The starting design is a nanobody (VHH) modelled against a bacterial TfoX N-terminal domain-containing protein. All structures and binding effects described here come from computation, and none has been measured.

Target: MSASPEFVEYIKELFGSSLGALKGSKFFGGFAFKSGSKQFAMIMDNTLYFCVNDKTRPKYEALGMESFSYATQKRRVNVKKYYSAPEDLFEDNEKLIAWAKEAIESAYTGVERVA

Starting design: QVQLVESGGGLVQPGGSLRLSCAASGFSDGSFESYAMGWFRQAPGQGLEAVAAISAFSLAKYYADSVKGRFTISRDNSKNTLYLQMNSLRAEDTAVYYCAAGRVRRIRLIGEYAYWGQGTLVTVSS

The predicted pose of the binder on its target:
């Protein structure tokens, strides 16, 4: 349940300046990315997760991506707001950036159009 | 002084298999795992083409259409070694195969790789 510094720096490099000003911070062994006040992505166990909403979640699920989950003493909790980024996005950075921009929009809820 | 040294090339009959290895050393600004790596080949009379590539942290792989289903790229980060398993080899796979490494935005693009080996010859003859 960790985000290695080297992996965090890799993701930061991939995002570069293409997403505007971003903030990042550690939490509970993970790393969170914010655009303005909203967290749109996070790294947990060296896996990148993007924020989704009801409109975008189906495409993650159609690709077989899983929501972030963790175990408690009673049960496994699924966090349906965050899905792992499809692996093929790391083949071509332009694709990764497009999905990250969508995740930022999803984090702000109510942003229905994409320019 | 990054060094990439390929091995495993040779003469093989069509339908045969070979496993190429690329031993990497000398990375100073990050671990082996943090570099994208790839196999590129040059056949007689042809330009250099991407065969297969694997991203930093093994998140994504690329295969040329001509090798999909026959070749498998992999890496062993504990040994700083990249591999190419080549099965069902064909005469058109005859080429010098080069290992390459870099910090890249698109793993299939030859021009983004900074470090290159000297190549290993693979000959597939009937």
């Amino acid at each position: 349940m960790s985000a290695s510094p080297e992996f965090v720096e890799y993701i930061k490099e991939l995002f570069g300046s293409s997403l505007g000003a971003l903030k990042g911070s550690k939490f509970f062994g993970g790393f969170a990315f914010k655009s303005g006040s909203k967290q749109f992505a996070m790294i947990m166990d060296n896996t990148l997760y993007f924020c989704v909403n009801d409109k975008t979640r189906p495409k993650y699920e159609a690709l077989g991506m899983e929501s972030f989950s963790y175990a408690t003493q009673k049960r496994r909790v699924n966090v349906k707001k965050y899905y792992s980024a499809p692996e093929d996005l790391f083949e071509d950075n332009e694709k990764l950036i497009a999905w990250a921009k969508e995740a930022i929009e999803s984090a702000y809820t109510g942003v229905e159009r994409v320019a | 002084q990054v060094q990439l040294v390929e091995s495993g090339g040779g003469l093989v009959q069509p339908g045969g298999s070979l496993r190429l290895s690329c031993a990497a050393s000398g990375f100073s600004d990050g671990s082996f795992e943090s570099y994208a790596m790839g196999w590129f080949r040059q056949a007689p009379g042809q330009g250099l083409e991407a065969v297969a590539a694997i991203s930093a942290f093994s998140l994504a792989k690329y295969y040329a259409d001509s090798v999909k289903g026959r070749f498998t790229i992999s890496r062993d980060n504990s040994k700083n070694t990249l591999y190419l398993q080549m099965n069902s080899l064909r005469a058109e796979d005859t080429a010098v195969y080069y290992c390459a490494a870099g910090r890249v935005r698109r793993i299939r693009l030859i021009g983004e790789y900074a470090y290159w080996g000297q190549g290993t010859l693979v000959t597939v003859s009937s």

Residues are numbered sequentially along each chain, not by an antibody scheme. The binder sits on a mostly helical surface, where the target's aromatic F7, Y10 and F90 lie among the acidic E6, E13, E87 and E91. Its CDR2 covers the aromatics with A56, F57, L59 and A60, while CDR1 meets target E6. In CDR3, R105 and I107 form backbone hydrogen bonds with target N93 and E91 respectively.

## Round 1: F57E and R105L

Binder F57 rests against target E6, F7 and Y10, and R105 against target N93. Together, F57E and R105L are predicted to weaken binding greatly. No reliable pose emerges. A carboxylate probably suits an aromatic, acidic patch poorly, although either mutation could be responsible.

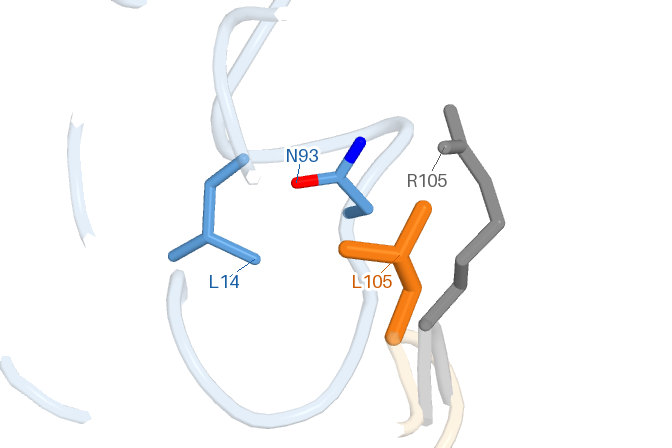
R105L, overlaid on the earlier pose near target L14 and N93, with the old side chain gray, the new one orange and target residues blue. In every panel, a dashed line is a polar contact in that particular model; the text goes by what most predictions agree on, which may be fewer bonds.

## Round 2: S34R and A60G

Binder S34 touches target E6, and A60 touches target F90 and E91. Relative to the running best, S34R with A60G makes the modelled interaction stronger, and both are carried forward. R34 keeps the E6 contact, reaches target Y10 and forms a salt bridge with target E13, whereas G60 only grazes the surface. The long, cationic arginine is the likelier source of the gain.

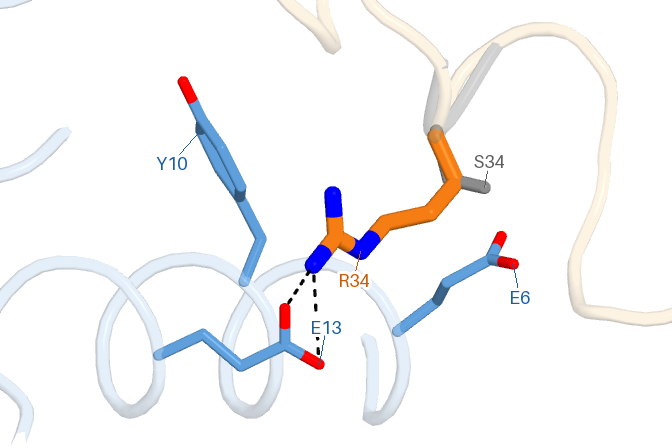
S34R with target E6, Y10 and E13.

## Round 3: S55W and R105Q

Binder S55 lightly touches target Y10 and F90, while R105 pairs with target N93. Per the model, S55W with R105Q lowers affinity sharply. The binder cannot be placed with confidence. Tryptophan may crowd the aromatic patch, and glutamine removes a positive charge near an acidic surface.

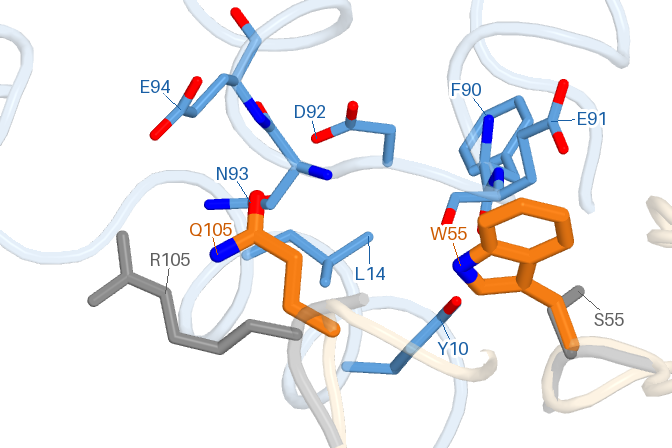
S55W and R105Q, overlaid on the earlier pose near target Y10, F90 and N93.

## Round 4: L59W and Y62D

Binder L59 lies against target F7, Y10 and F90; Y62, which touches target E91 in the starting design, now has no stable contact. For L59W with Y62D, the predicted effect on binding is strongly unfavorable. The pose is uncertain, but the indole may be too bulky, and aspartate may repel target E91.

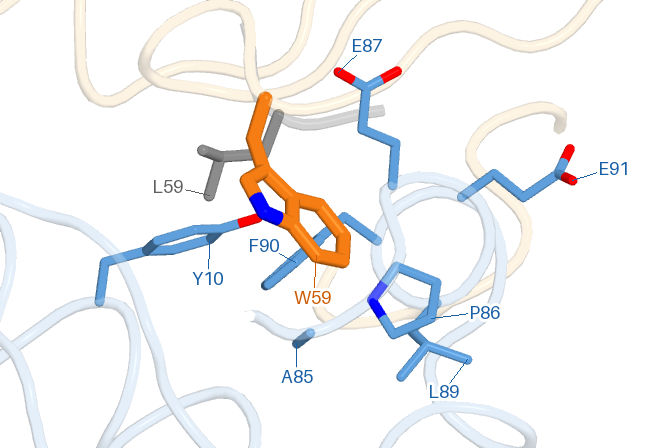
L59W, overlaid on the earlier pose near target Y10, E87 and F90.

## Round 5: L59I and Y62W

The same binder residues change: L59 on the target's aromatics, and the unengaged Y62. Against the running best, L59I with Y62W is computed to be stronger, and both are kept. I59 retains target F7 and F90 and trades Y10 for E87, while W62 settles against target E91. Isoleucine's branching may fit better, and the larger ring may span a gap that tyrosine leaves.

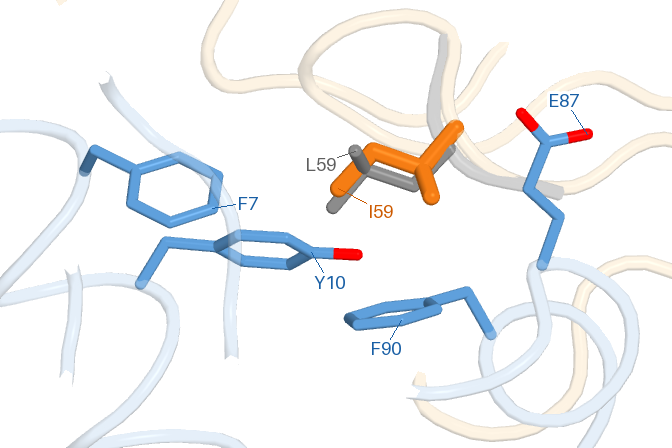
L59I with target F7, Y10, E87 and F90.

## Round 6: F57Y and W62H

Binder F57 contacts target E6, F7 and Y10, and W62 contacts target E91. With F57Y and W62H, the binder is expected to bind far less tightly. Y57 keeps both aromatic partners but loses E6, and H62 scarcely reaches E91. Poorer packing at either site could account for the loss.

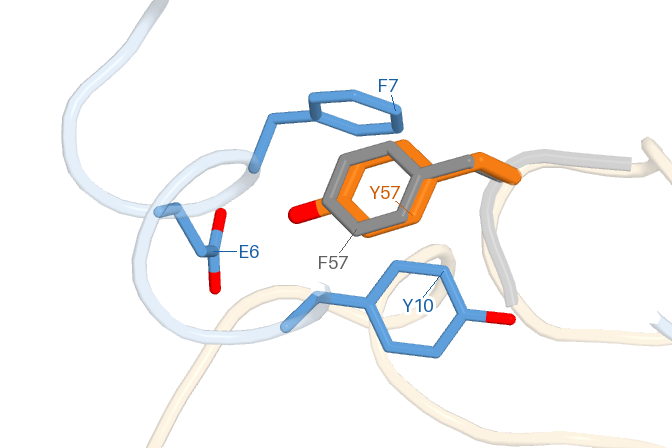
F57Y with target E6, F7 and Y10.

## Round 7: F57T and R103Y

Binder F57 covers target E6, F7 and Y10; R103, initially salt-bridged to target E13, now only brushes it. F57T with R103Y severely weakens predicted binding. No dependable pose results. Threonine is probably too small to replace the ring, though the lost charge may also matter.

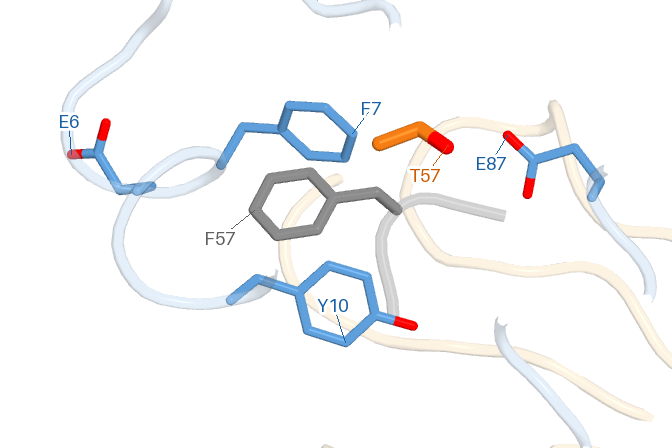
F57T with target E6, F7, Y10 and E87.

## Round 8: I59L and W62K

Binder I59 sits against target F7, E87 and F90, and W62 against target E91. Relative to the running best, I59L with W62K makes the computed interaction much weaker. The binder's placement becomes uncertain. Lysine could complement E91 in charge, but here that apparently fails to offset losing the indole and the isoleucine.

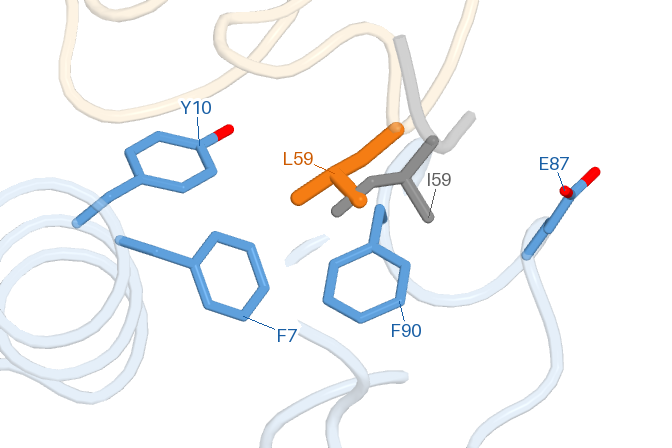
I59L with target F7, Y10, E87 and F90.

## Round 9: I59H

Binder I59, in contact with target F7, E87 and F90, changes alone. Per the model, I59H lowers affinity substantially. H59 keeps F7 and F90, loses E87 and forms a hydrogen bond to the backbone of target N46. That bond seemingly cannot repay the cost of placing a polar ring in a hydrophobic site.

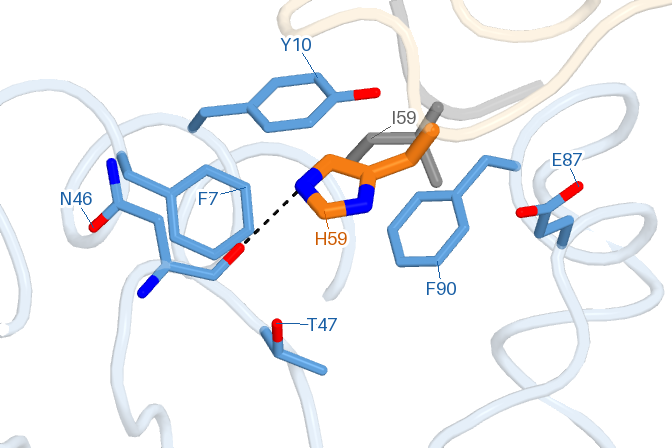
I59H with target F7, N46, E87 and F90.

## Round 10: R34S and S55A

Binder R34 engages target E6, Y10 and E13, while S55 skims target Y10 and F90. For R34S with S55A, the prediction is strongly unfavorable. S34 retains only E6, A55 sits much as serine does, and binder I59 shifts from target E87 to Y10. Loss of arginine's salt bridge and packing is the likeliest cause, consistent with round 2.

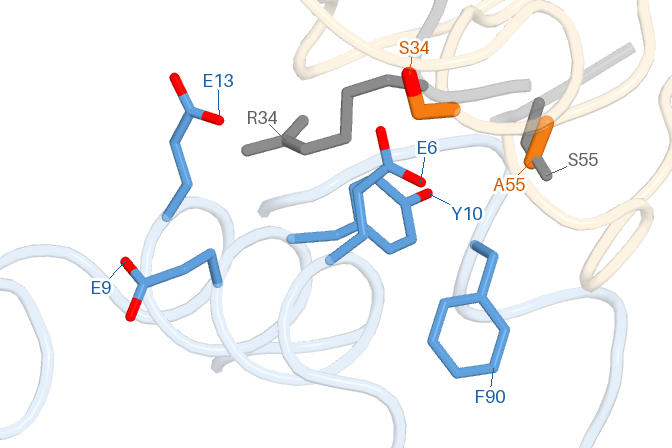
R34S and S55A with target E6, Y10, E13 and F90.

## Round 11: S31H and S55R

Binder S31 hydrogen-bonds to target E6 through both backbone and side chain, and S55 lies at the edge of target Y10 and F90. Against the running best, S31H with S55R is modelled as far weaker. No convincing pose is found. Histidine removes the bonding hydroxyl, and arginine, like tryptophan earlier, may overfill position 55.

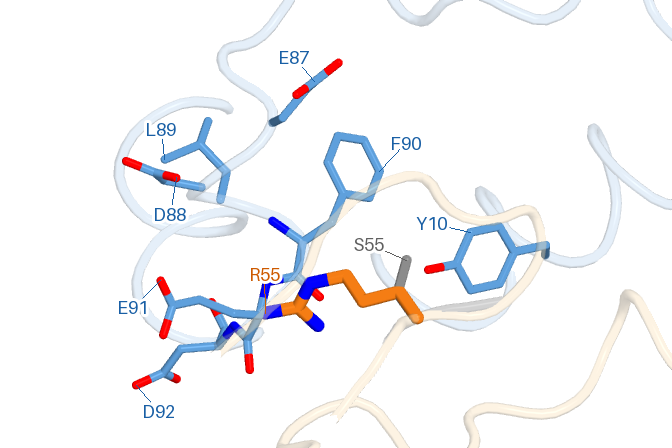
S55R, overlaid on the earlier pose near target Y10, F90 and E91.

## Round 12: D29S and I59L

Binder D29 has no lasting target contact, whereas I59 meets target F7, E87 and F90. With D29S and I59L, the binder is expected to bind much less tightly. S29 stays unengaged, L59 exchanges target E87 for Y10, and binder S31 and R34 both lose hold of target E6. Either D29 helps shape CDR1 or leucine shifts the binder's seating, perhaps; the contacts cannot distinguish them.

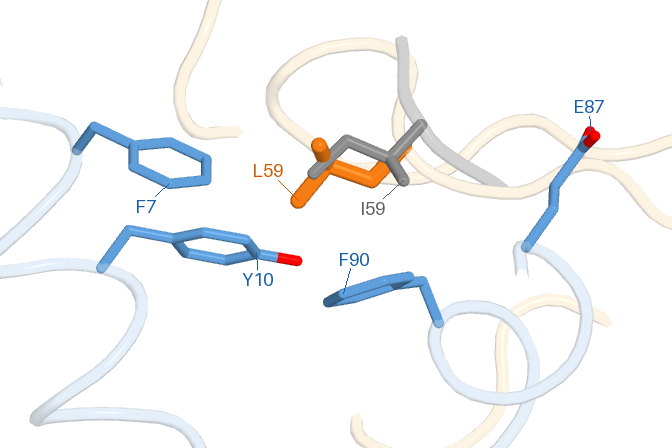
I59L with target F7, Y10, E87 and F90.

## Round 13: F57H and I59E

Between them, binder F57 and I59 cover target F7, Y10 and F90, along with E6 and E87. F57H with I59E is predicted to weaken binding greatly. The complex has no trustworthy pose. Both mutations make a hydrophobic contact polar, and glutamate may also repel target E87.

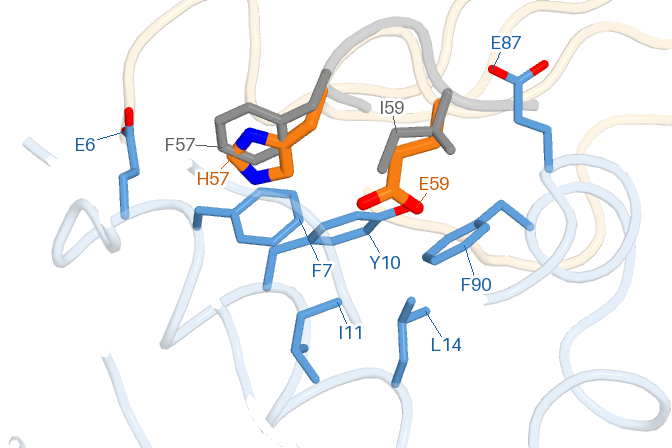
F57H and I59E, overlaid on the earlier pose near target F7, Y10, E87 and F90.

## Round 14: F57V

Binder F57, lying across target E6, F7 and Y10, now changes alone. Relative to the running best, F57V makes the predicted interaction much weaker. No reliable pose remains. Since valine is also nonpolar, the site appears to need phenylalanine's size and flat face as well as its hydrophobicity.

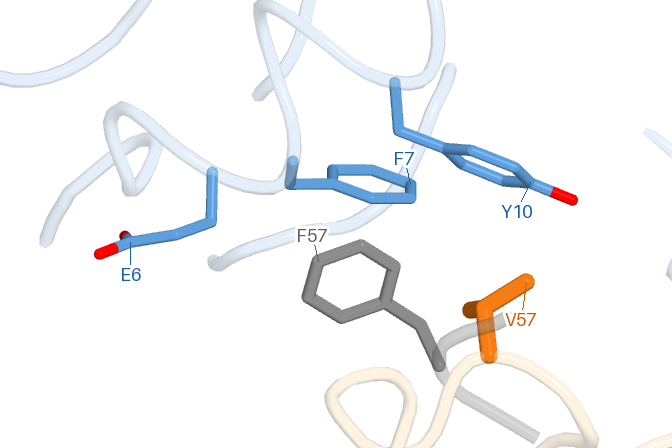
F57V with target E6, F7 and Y10.

## Round 15: K61T and W62Y

Binder K61 just reaches target E91, and W62 rests against it. Per the model, K61T with W62Y lowers affinity. T61 remains marginal, and Y62 makes no steady contact. The smaller ring plausibly falls short of E91, although removing lysine's charge may contribute.

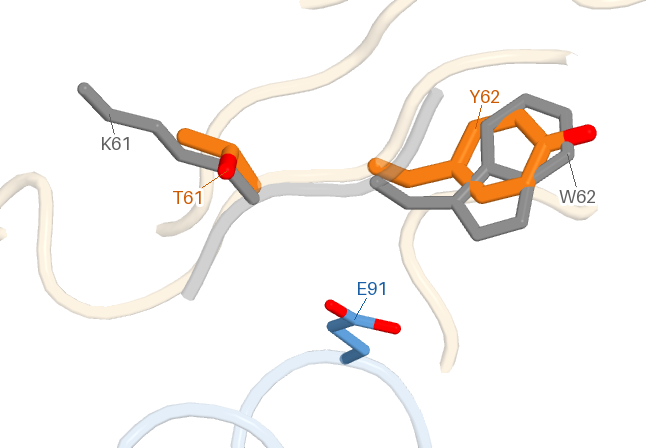
K61T and W62Y with target E91.

## Round 16: G60A

Binder G60 grazes target E87 and F90, and G60A restores the starting residue. The predicted effect on binding is favorable, and the mutation is kept. A60 fits against target F90 and E91, its methyl group probably filling a small gap. This suggests that round 2 gains despite its glycine.

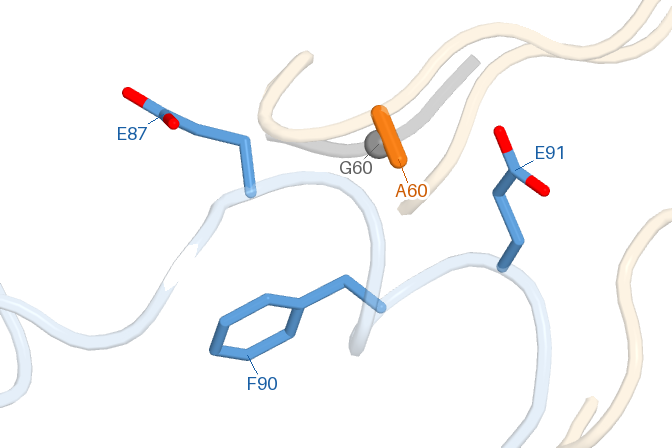
G60A with target E87, F90 and E91.

## Round 17: K61E and R103G

Binder K61 and R103 make only glancing contact with target E91 and E13 respectively. Against the running best, K61E with R103G is computed to be far weaker. E61 stays marginal and G103 has no stable partner. Binder V104 gains contact with target Y10, E13 and L14, while binder S31 and R34 lose target E6. A more negative binder may suit this acidic surface poorly, and glycine may let CDR3 rearrange.

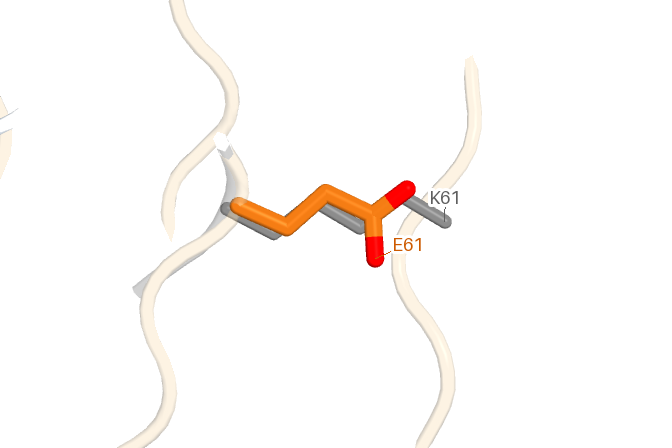
K61E, with no target residue close enough to be drawn.

## The resulting design

The overall best is the design from round 16: QVQLVESGGGLVQPGGSLRLSCAASGFSDGSFERYAMGWFRQAPGQGLEAVAAISAFSIAKWYADSVKGRFTISRDNSKNTLYLQMNSLRAEDTAVYYCAAGRVRRIRLIGEYAYWGQGTLVTVSS

It differs from the start by S34R, L59I and Y62W, and is predicted to bind far better, with a confidently modelled interface.

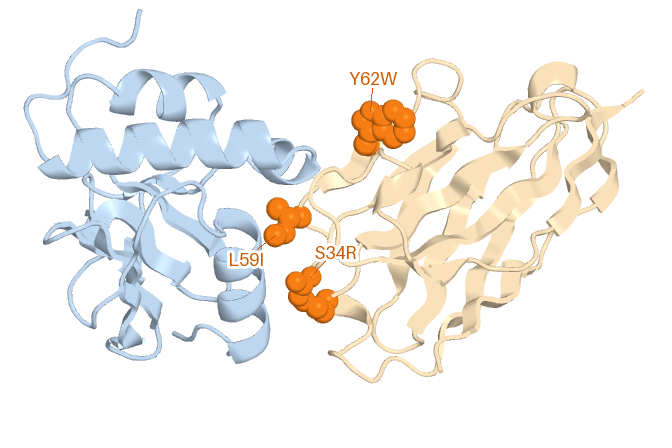
The final complex, with the target pale blue, the binder pale orange and side chains that differ from the start as orange spheres.

The predictions favor a closely fitted, hydrophobic CDR2 over the target's F7, Y10 and F90: phenylalanine at binder position 57, isoleucine at 59 and alanine at 60, each supported by a single mutation. Paired mutations point to arginine at 34, bridging to target E13, and tryptophan at 62, reaching target E91. Around this core, the best model retains hydrogen bonds from binder S31 to target E6, and from the backbone of binder R105 and I107 to target N93 and E91.

The predictions disfavor a smaller or more polar residue at binder position 57, a polar one at 59, and glycine at 60. Less certainly, because those mutations come in pairs, they also argue against bulky residues at 55 and 59, and against adding negative or removing positive charge near this acidic surface.